# Shaping a minibinder against endoribonuclease YbeY

The target was endoribonuclease YbeY from Actinomycetota, possibly a single domain of it: MIELDLIDAPEELGPPALAALAAAGVDDGHLAIELVDAERIGELNREHRGRDRPTDVLSFPVDATGPAVEPRELGDVVICPEHTEDLIEAVVHGVLHLCGYDHEADGGEMLALQARVLEGL

The starting binder was a 67-residue, three-helix minibinder: QEEVERLLRLFDRVLEEAFRRKRNGEDPELVKYLYRLARILRRELRSMGVKVFMGYLLEAWRRRRRR

A model of the two together, with the target as the first chain:
């Protein structure tokens, strides 16, 4: 069972997040998606050398890798809407990182999956 | 402000315990409770204007435990 918390975030972000999880084969766990302002995401980016898109989406995974072992906490996706042109794309991107994908270390698998998810919305 | 600092310390300690037990494969029902408690503390801290994140603390915890 997926438990999704949308914090300061519109309900429209729920379905894309769930689609990304399904595409990654993740059917159990908790995650939170939170919108923050530019000041806050800048603080987080300086403290956490982000590997995502600069200053618009940060992902903080917890139980991202290995077999699903209950209880599973996937972690947090943090998005700054002021720096984001496409919130849906940012959500899908961040959720795939929570699932263990890393487009800087793969052969294009994450970005290909991201594109398929976005087209199916 | 003193209440915020107490909640921040509690948030850290709750998650550290959950991470430790999860890593050791111990007490999955307690880990579930600790994760839920951490989410409650996060919500309370947020109502006070303080945003905290669970995976950020995991990275710090892993660094302290390296040999």
């Amino acid at each position: 069972m997926i438990e999704l918390d949308l914090i300061d975030a519109p309900e429209e972000l729920g379905p894309p997040a769930l689609a990304a999880l399904a595409a990654a084969g993740v059917d159990d766990g908790h995650l939170a998606i939170e919108l923050v302002d530019a000041e806050r995401i800048g603080e987080l980016n300086r403290e956490h050398r982000g590997r995502d898109r600069p200053t618009d989406v940060l992902s903080f995974p917890v139980d991202a890798t290995g077999p699903a072992v209950e209880p599973r906490e996937l972690g947090d996706v943090v998005i700054c809407p002021e720096h984001t042109e496409d919130l849906i794309e940012a959500v899908v991107h961040g959720v795939l990182h929570l699932c263990g994908y890393d487009h800087e270390a793969d052969g294009g698998e994450m970005l290909a999956l991201q594109a398929r998810v976005l087209e199916g919305l | 402000q003193e209440e915020v600092e107490r909640l921040l310390r509690l948030f850290d300690r709750v998650l550290e315990e959950a991470f430790r037990r999860k890593r050791n494969g111990e007490d999955p029902e307690l880990v579930k409770y600790l994760y839920r408690l951490a989410r409650i503390l996060r919500r309370e801290l947020r109502s006070m204007g303080v945003k905290v994140f669970m995976g950020y603390l995991l990275e710090a915890w892993r660094r302290r435990r390296r040999r």

The site combined acidic and greasy surfaces. The target's strands presented E3, D5, E34 and D76, with D8 in an adjoining loop. Its F60 and V78 formed a hydrophobic patch with L44, from a helix that also bore H48, and its loop from V62 to E73 offered further surface. The binder met this site mainly with helix 2, helix 3 and the loop between them.

The structures and effects described here were all model-based predictions, and none was tested experimentally. Each design was made from the best one so far, called the parent, and compared with it. Substitutions always refer to the binder.

## The binder's loop and helix 3

Next to the parent, the F53R variant was predicted to bind worse. In the binder's loop, F53 had rested against target E34, L44, F60, D76 and V78. The arginine variant could not be placed reliably, so its contacts were unknown, but a charged side chain probably suited the hydrophobic patch poorly. F53 stayed.

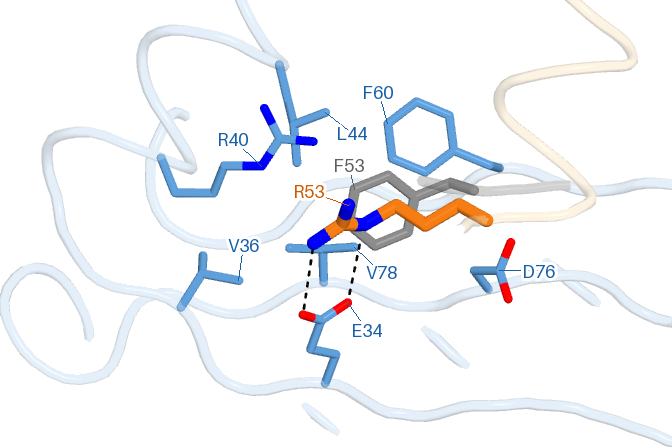
F53R near target E34, L44, F60, D76 and V78, with the old side chain gray, the new one orange and target residues blue. Only one of the repeated predictions is pictured each time, with dashes for its possible hydrogen bonds; the text follows the consensus of the predictions, so the two can differ.

Carrying Y56L and L58Y in helix 3, the binder improved in predicted binding. L56 kept the tyrosine's packing against target H48 and F60 but gave up E47, while Y58, like the leucine before it, lay against target V62. Binder F19 also reached V62, although links from binder R39 to target E73 and binder K51 to target R40 disappeared. Neither substitution could be credited alone, and both were carried forward.

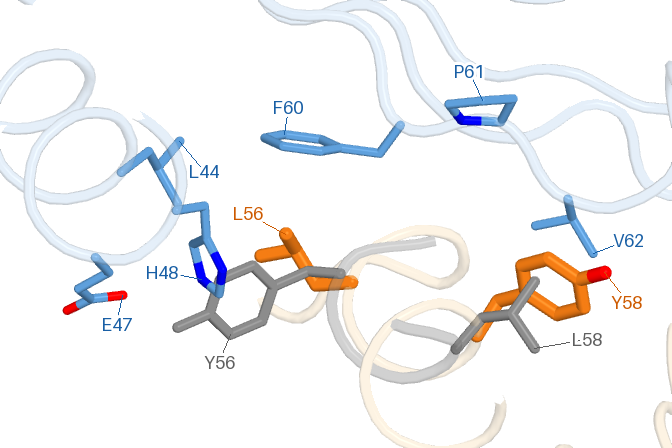
Y56L and L58Y with target E47, H48, F60 and V62.

With K51R, binding was expected to increase relative to the parent. Both lysine and arginine at this loop position formed salt bridges with target D8 and E34, so the contacts alone did not explain the gain. Arginine's broad guanidinium group may have spanned the carboxylates more comfortably. This design became the parent.

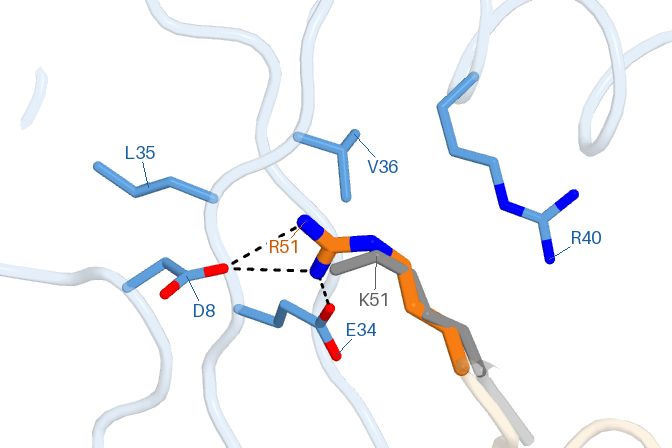
K51R beside target D8, E34, V36 and R40.

Together, the R46V and E59P substitutions sharply reduced modelled affinity. In helix 2, R46 had packed against target I7 and paired with D8 and E34, whereas valine only grazed I7. In helix 3, P59 traded a salt bridge with target R49 for contact with E47. Lost charge pairs or proline's backbone constraints could each have contributed. Both substitutions were dropped.

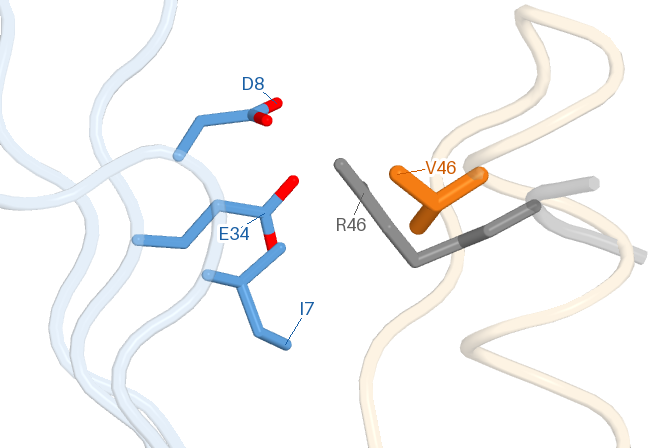
R46V with target I7, D8 and E34.

The variant with R51K and L56Y was predicted to show much weaker binding than the parent. K51 still paired with target D8 and E34, and Y56 added packing against target L44 and E47, plus a hydrogen bond to E47. Undoing K51R probably accounted for some of the loss, leaving tyrosine's share uncertain. Extra contacts had not ensured a better design, and the parent stood.

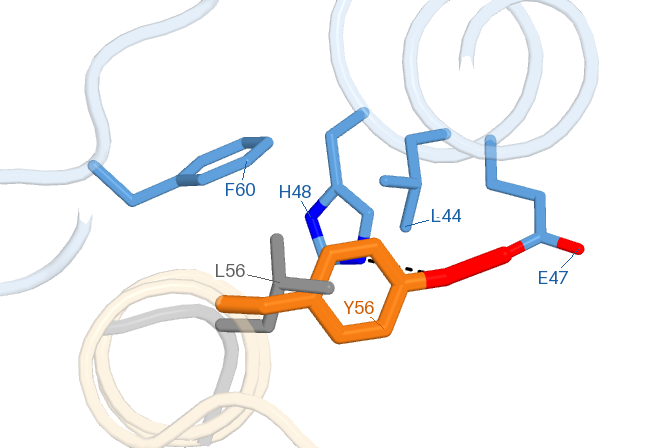
L56Y among target L44, E47, H48 and F60.

Checked in silico, F19Y with L56P looked like a major downgrade. Y19 in helix 1 preserved the contact with target V62. P56, however, lost leucine's packing against target H48 and F60, merely brushing S59, F60 and P61 as the binder shifted. Proline seemed the likelier cause, though it was not tried alone. Neither substitution was kept.

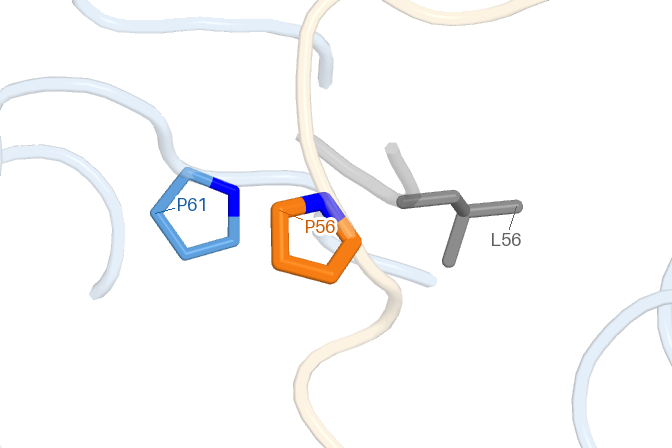
L56P near target P61, with the old binder laid onto the new pose.

## The target's strands and hydrophobic patch

Compared with the parent, the design combining R39Y and F53L was predicted to bind better. In helix 2, Y39 stayed against target H30 and exchanged a salt bridge with E3 for a hydrogen bond to E73. L53 retained target L44, D76 and V78, left E34 and reached F60, which F53 had not engaged in this parent. Leucine may have fitted the patch more closely, although this design could not separate the substitutions. Both were adopted.

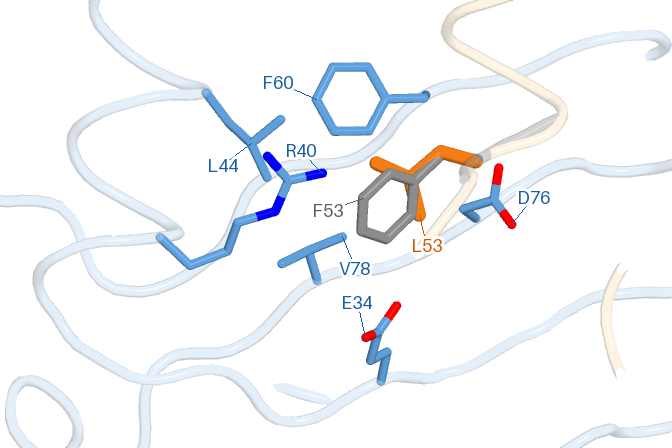
F53L amid target E34, L44, F60, D76 and V78.

Carrying G55Q, the binder was impaired in modelled binding. Near the start of helix 3, the backbone of G55 had hydrogen-bonded to target D76. Glutamine instead touched target F60 and P61 and bonded to the P61 backbone. Meanwhile, binder L53, L56 and E59 lost target V78, F60 and R49, respectively, suggesting that the added side chain displaced its neighbours. Glycine was retained.

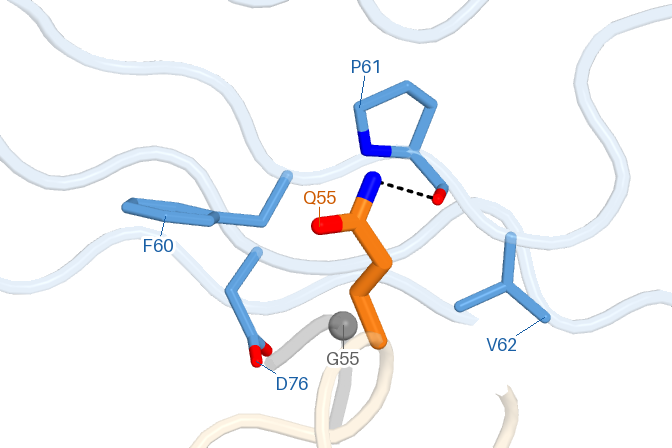
G55Q with target F60, P61, V62 and D76.

Once L53P was introduced, binding was expected to fall steeply. Leucine had covered target L44, F60, D76 and V78, but proline made only glancing contact with D76. Its short ring probably left the patch unfilled and may also have constrained the binder's loop. L53 remained.

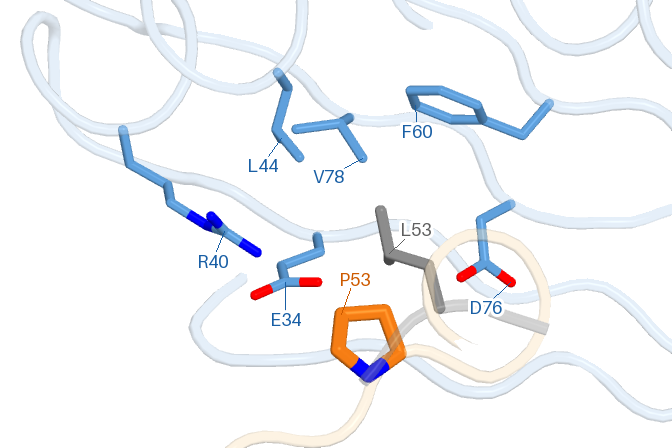
L53P facing target L44, F60, D76 and V78.

## Along the target's V62 to E73 loop

The F19R and K22Q substitutions in helix 1 lowered predicted affinity. R19 scarcely reached target V62, where phenylalanine had packed. K22 had hydrogen-bonded to the backbone of target V69 and P71, while Q22 lay against A64 and V69. The binder shifted, and its V31 and Y35 came off target P71. Either substitution could have loosened the hold on this loop, and both were discarded.

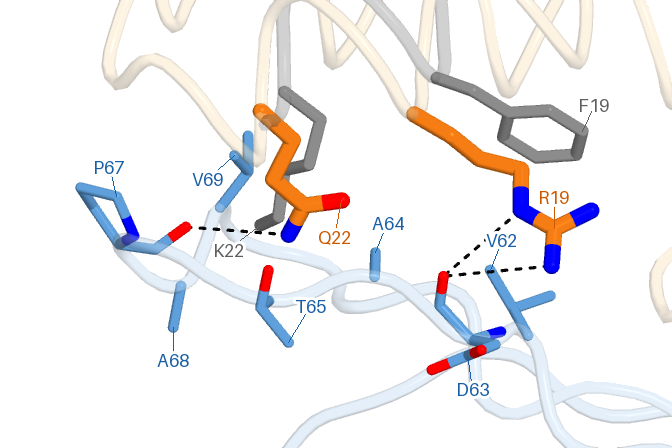
K22Q and F19R alongside target V62, D63, A64 and V69.

The Y58E variant was expected to bind more weakly than the parent. Both side chains contacted target V62, so no missing partner explained the result. An aromatic ring plausibly offered valine a better surface than did glutamate, whose charge is costly to shield from water. Y58 was kept.

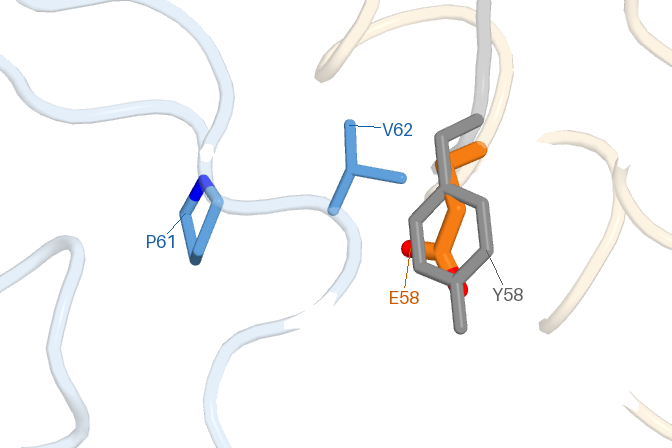
Y58E next to target P61 and V62.

In silico, the Y39R reversion looked like a wash. Arginine still packed against target H30, and a salt bridge with E3 replaced the hydrogen bond to E73. The parent kept Y39, but the comparison was informative: since either residue served, the earlier gain from R39Y with F53L probably came mainly from L53.

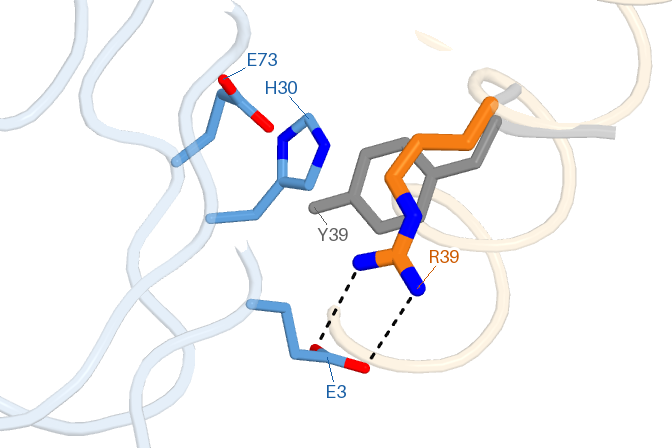
Y39R with target E3, H30 and E73.

## Around target H48, F60 and D76

Next to the parent, the variant with L53F and E59I was predicted to bind far worse. F53 touched the same target residues as leucine. I59 lost the salt bridge to target R49, instead contacting H97 and bonding backbone to backbone with S59. The binder moved, separating its R51, G55 and L56 from target D8, D76 and H48, respectively. The bulkier ring, the lost charge or both may have driven this rearrangement. Neither substitution survived.

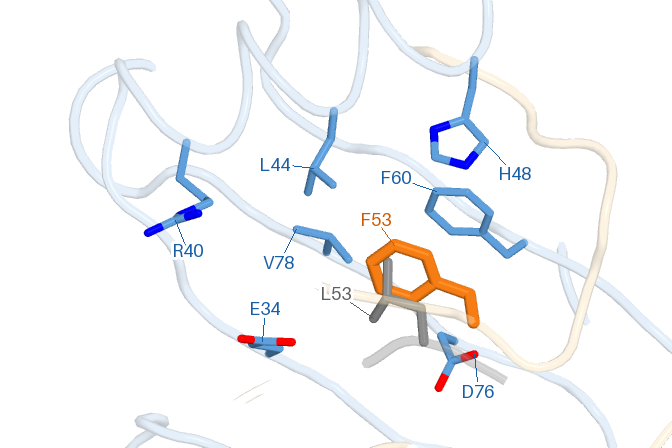
L53F among target L44, H48, F60, D76 and V78.

With L56E, the binder declined in computed binding. Leucine had packed against target H48 and F60. Glutamate kept H48 and even hydrogen-bonded to it, but lost F60 and brought negative charge close to target E47. Repulsion and reduced hydrophobic contact probably outweighed the new bond, and L56 stayed.

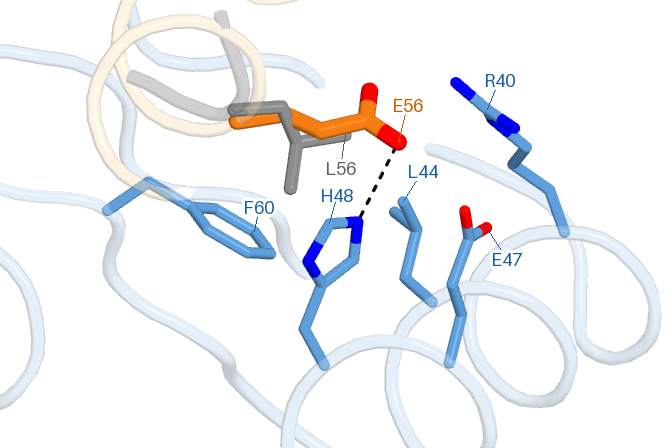
L56E near target E47, H48 and F60.

Once M54H and Y58I were combined, binding was expected to drop far below the parent's. M54 had lain against target E73 and used its backbone to bond with D76, while Y58 had covered target V62. No dependable arrangement of the complex emerged, so contacts could not show which helix 3 substitution mattered more. The parent was unchanged.

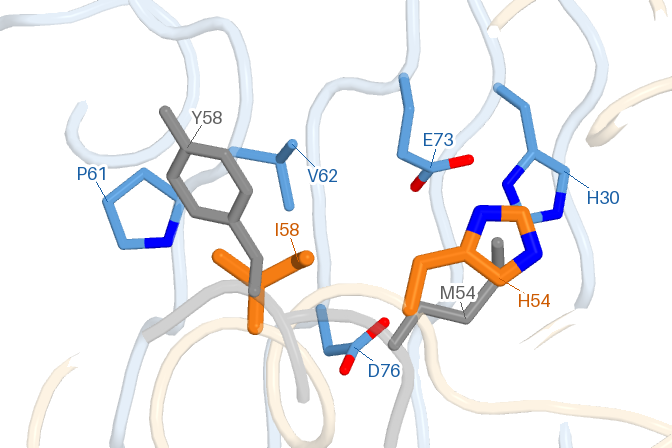
M54H and Y58I with target H30, V62, E73 and D76.

The L53I and E59K substitutions reduced predicted affinity. I53 held target F60 and D76 but missed L44 and V78, perhaps because isoleucine branches closer to the backbone than leucine. K59 replaced the acidic partner of target R49 with a positive charge and found no lasting contact. Binder G55, L56 and Y58 also lost contacts. The two effects could not be separated, and the pair was set aside.

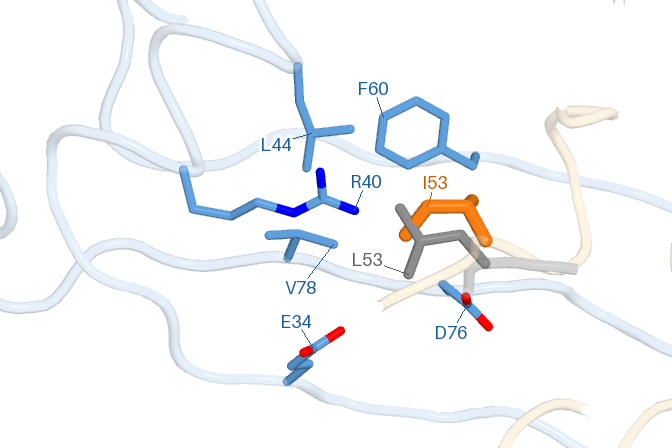
L53I beside target L44, F60, D76 and V78.

## Target I7 and D8, and the binder's helix 3

The R51Y variant was predicted to show far weaker binding than the parent. Tyrosine lay against target I7 in place of arginine's salt bridges with D8 and E34. The binder also shifted, its K22 losing the backbone of target V69 and P71. A positive charge here apparently helped to position the whole binder, and R51 was retained.

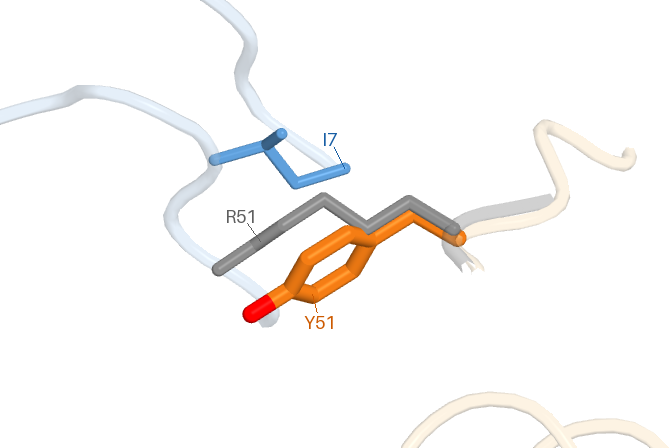
R51Y near target I7, with the old binder laid onto the new pose.

Checked in silico, L57H looked like an upgrade. Neither leucine nor histidine at this helix 3 position touched the target consistently, so the contacts did not explain the improvement. An indirect effect on the helix was possible but remained a guess. This design became the parent.

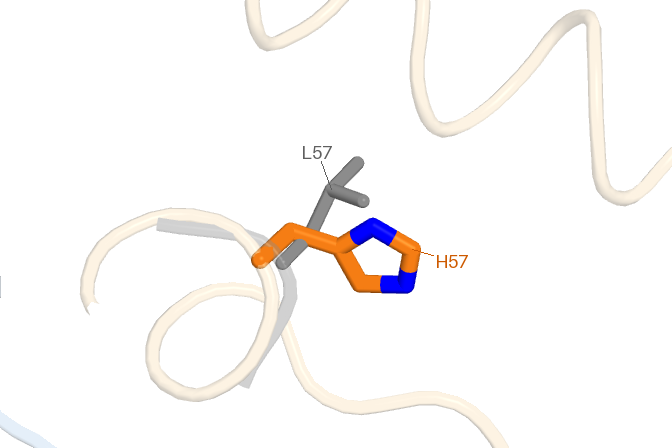
L57H on the binder, with no target residue close enough to be drawn.

Relative to that parent, the R46N variant was predicted to bind worse. R46 had packed against target I7, which the shorter asparagine hardly reached. Because R46 formed no salt bridge in this parent, the loss probably reflected reach, although its charge may also have suited the acidic surroundings. R46 stayed.

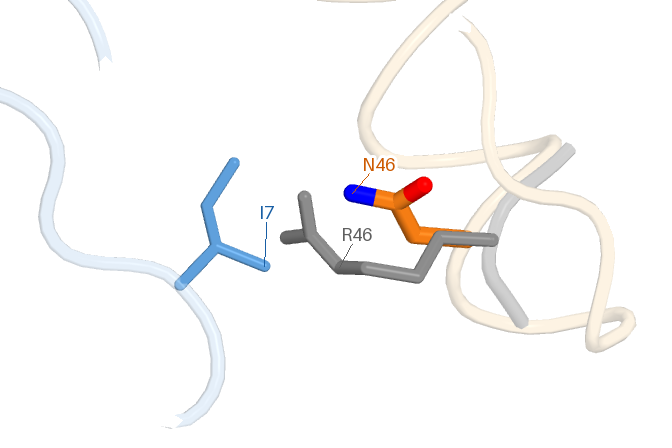
R46N beside target I7.

## What the target wants from a binder

The best design overall was the one that added L57H to R39Y, K51R, F53L, Y56L and L58Y. It was predicted to bind far better than the starting binder, and its interface was modelled with confidence.

Its sequence was: QEEVERLLRLFDRVLEEAFRRKRNGEDPELVKYLYRLAYILRRELRSMGVRVLMGLHYEAWRRRRRR

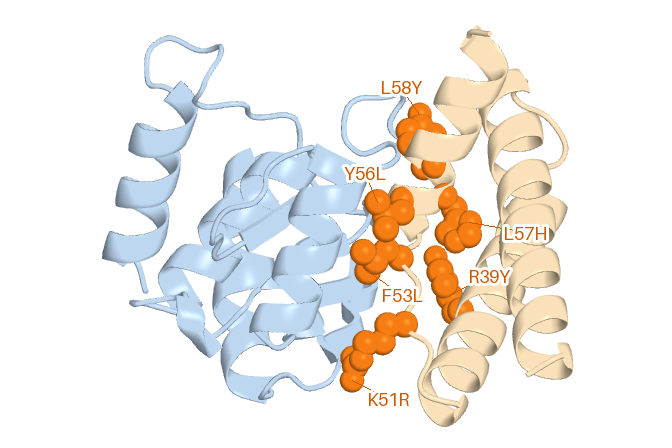
The whole final complex, with the target pale blue, the binder pale orange and side chains that differ from the start as orange spheres.

The predictions favored a compact hydrophobic centre on the binder. Leucine at position 53 covered target L44, F60 and V78, and leucine at 56 met target H48 and F60. Between them, the backbones of binder M54 and G55 bonded to target D76, with glycine apparently leaving room for its neighbours to pack.

Around that centre, they favored long, charged side chains. Arginine at binder position 51 paired with target D8 and E34 and outperformed both lysine and tyrosine, while arginine at 46 reached target I7. Binder E59 paired with target R49, though its contribution was never isolated. Along the target's loop, the favored design placed aromatic F19 and Y58 against target V62, and binder K22 against the loop's backbone; of these, only Y58 was changed alone. Binder position 39 accepted tyrosine or arginine, and histidine was preferred to leucine at 57 for no evident reason.

The predictions disfavored charge at binder positions 53, 56 and 58, proline at 53, glutamine's bulk at 55, a short side chain at 46 and loss of the positive charge at 51.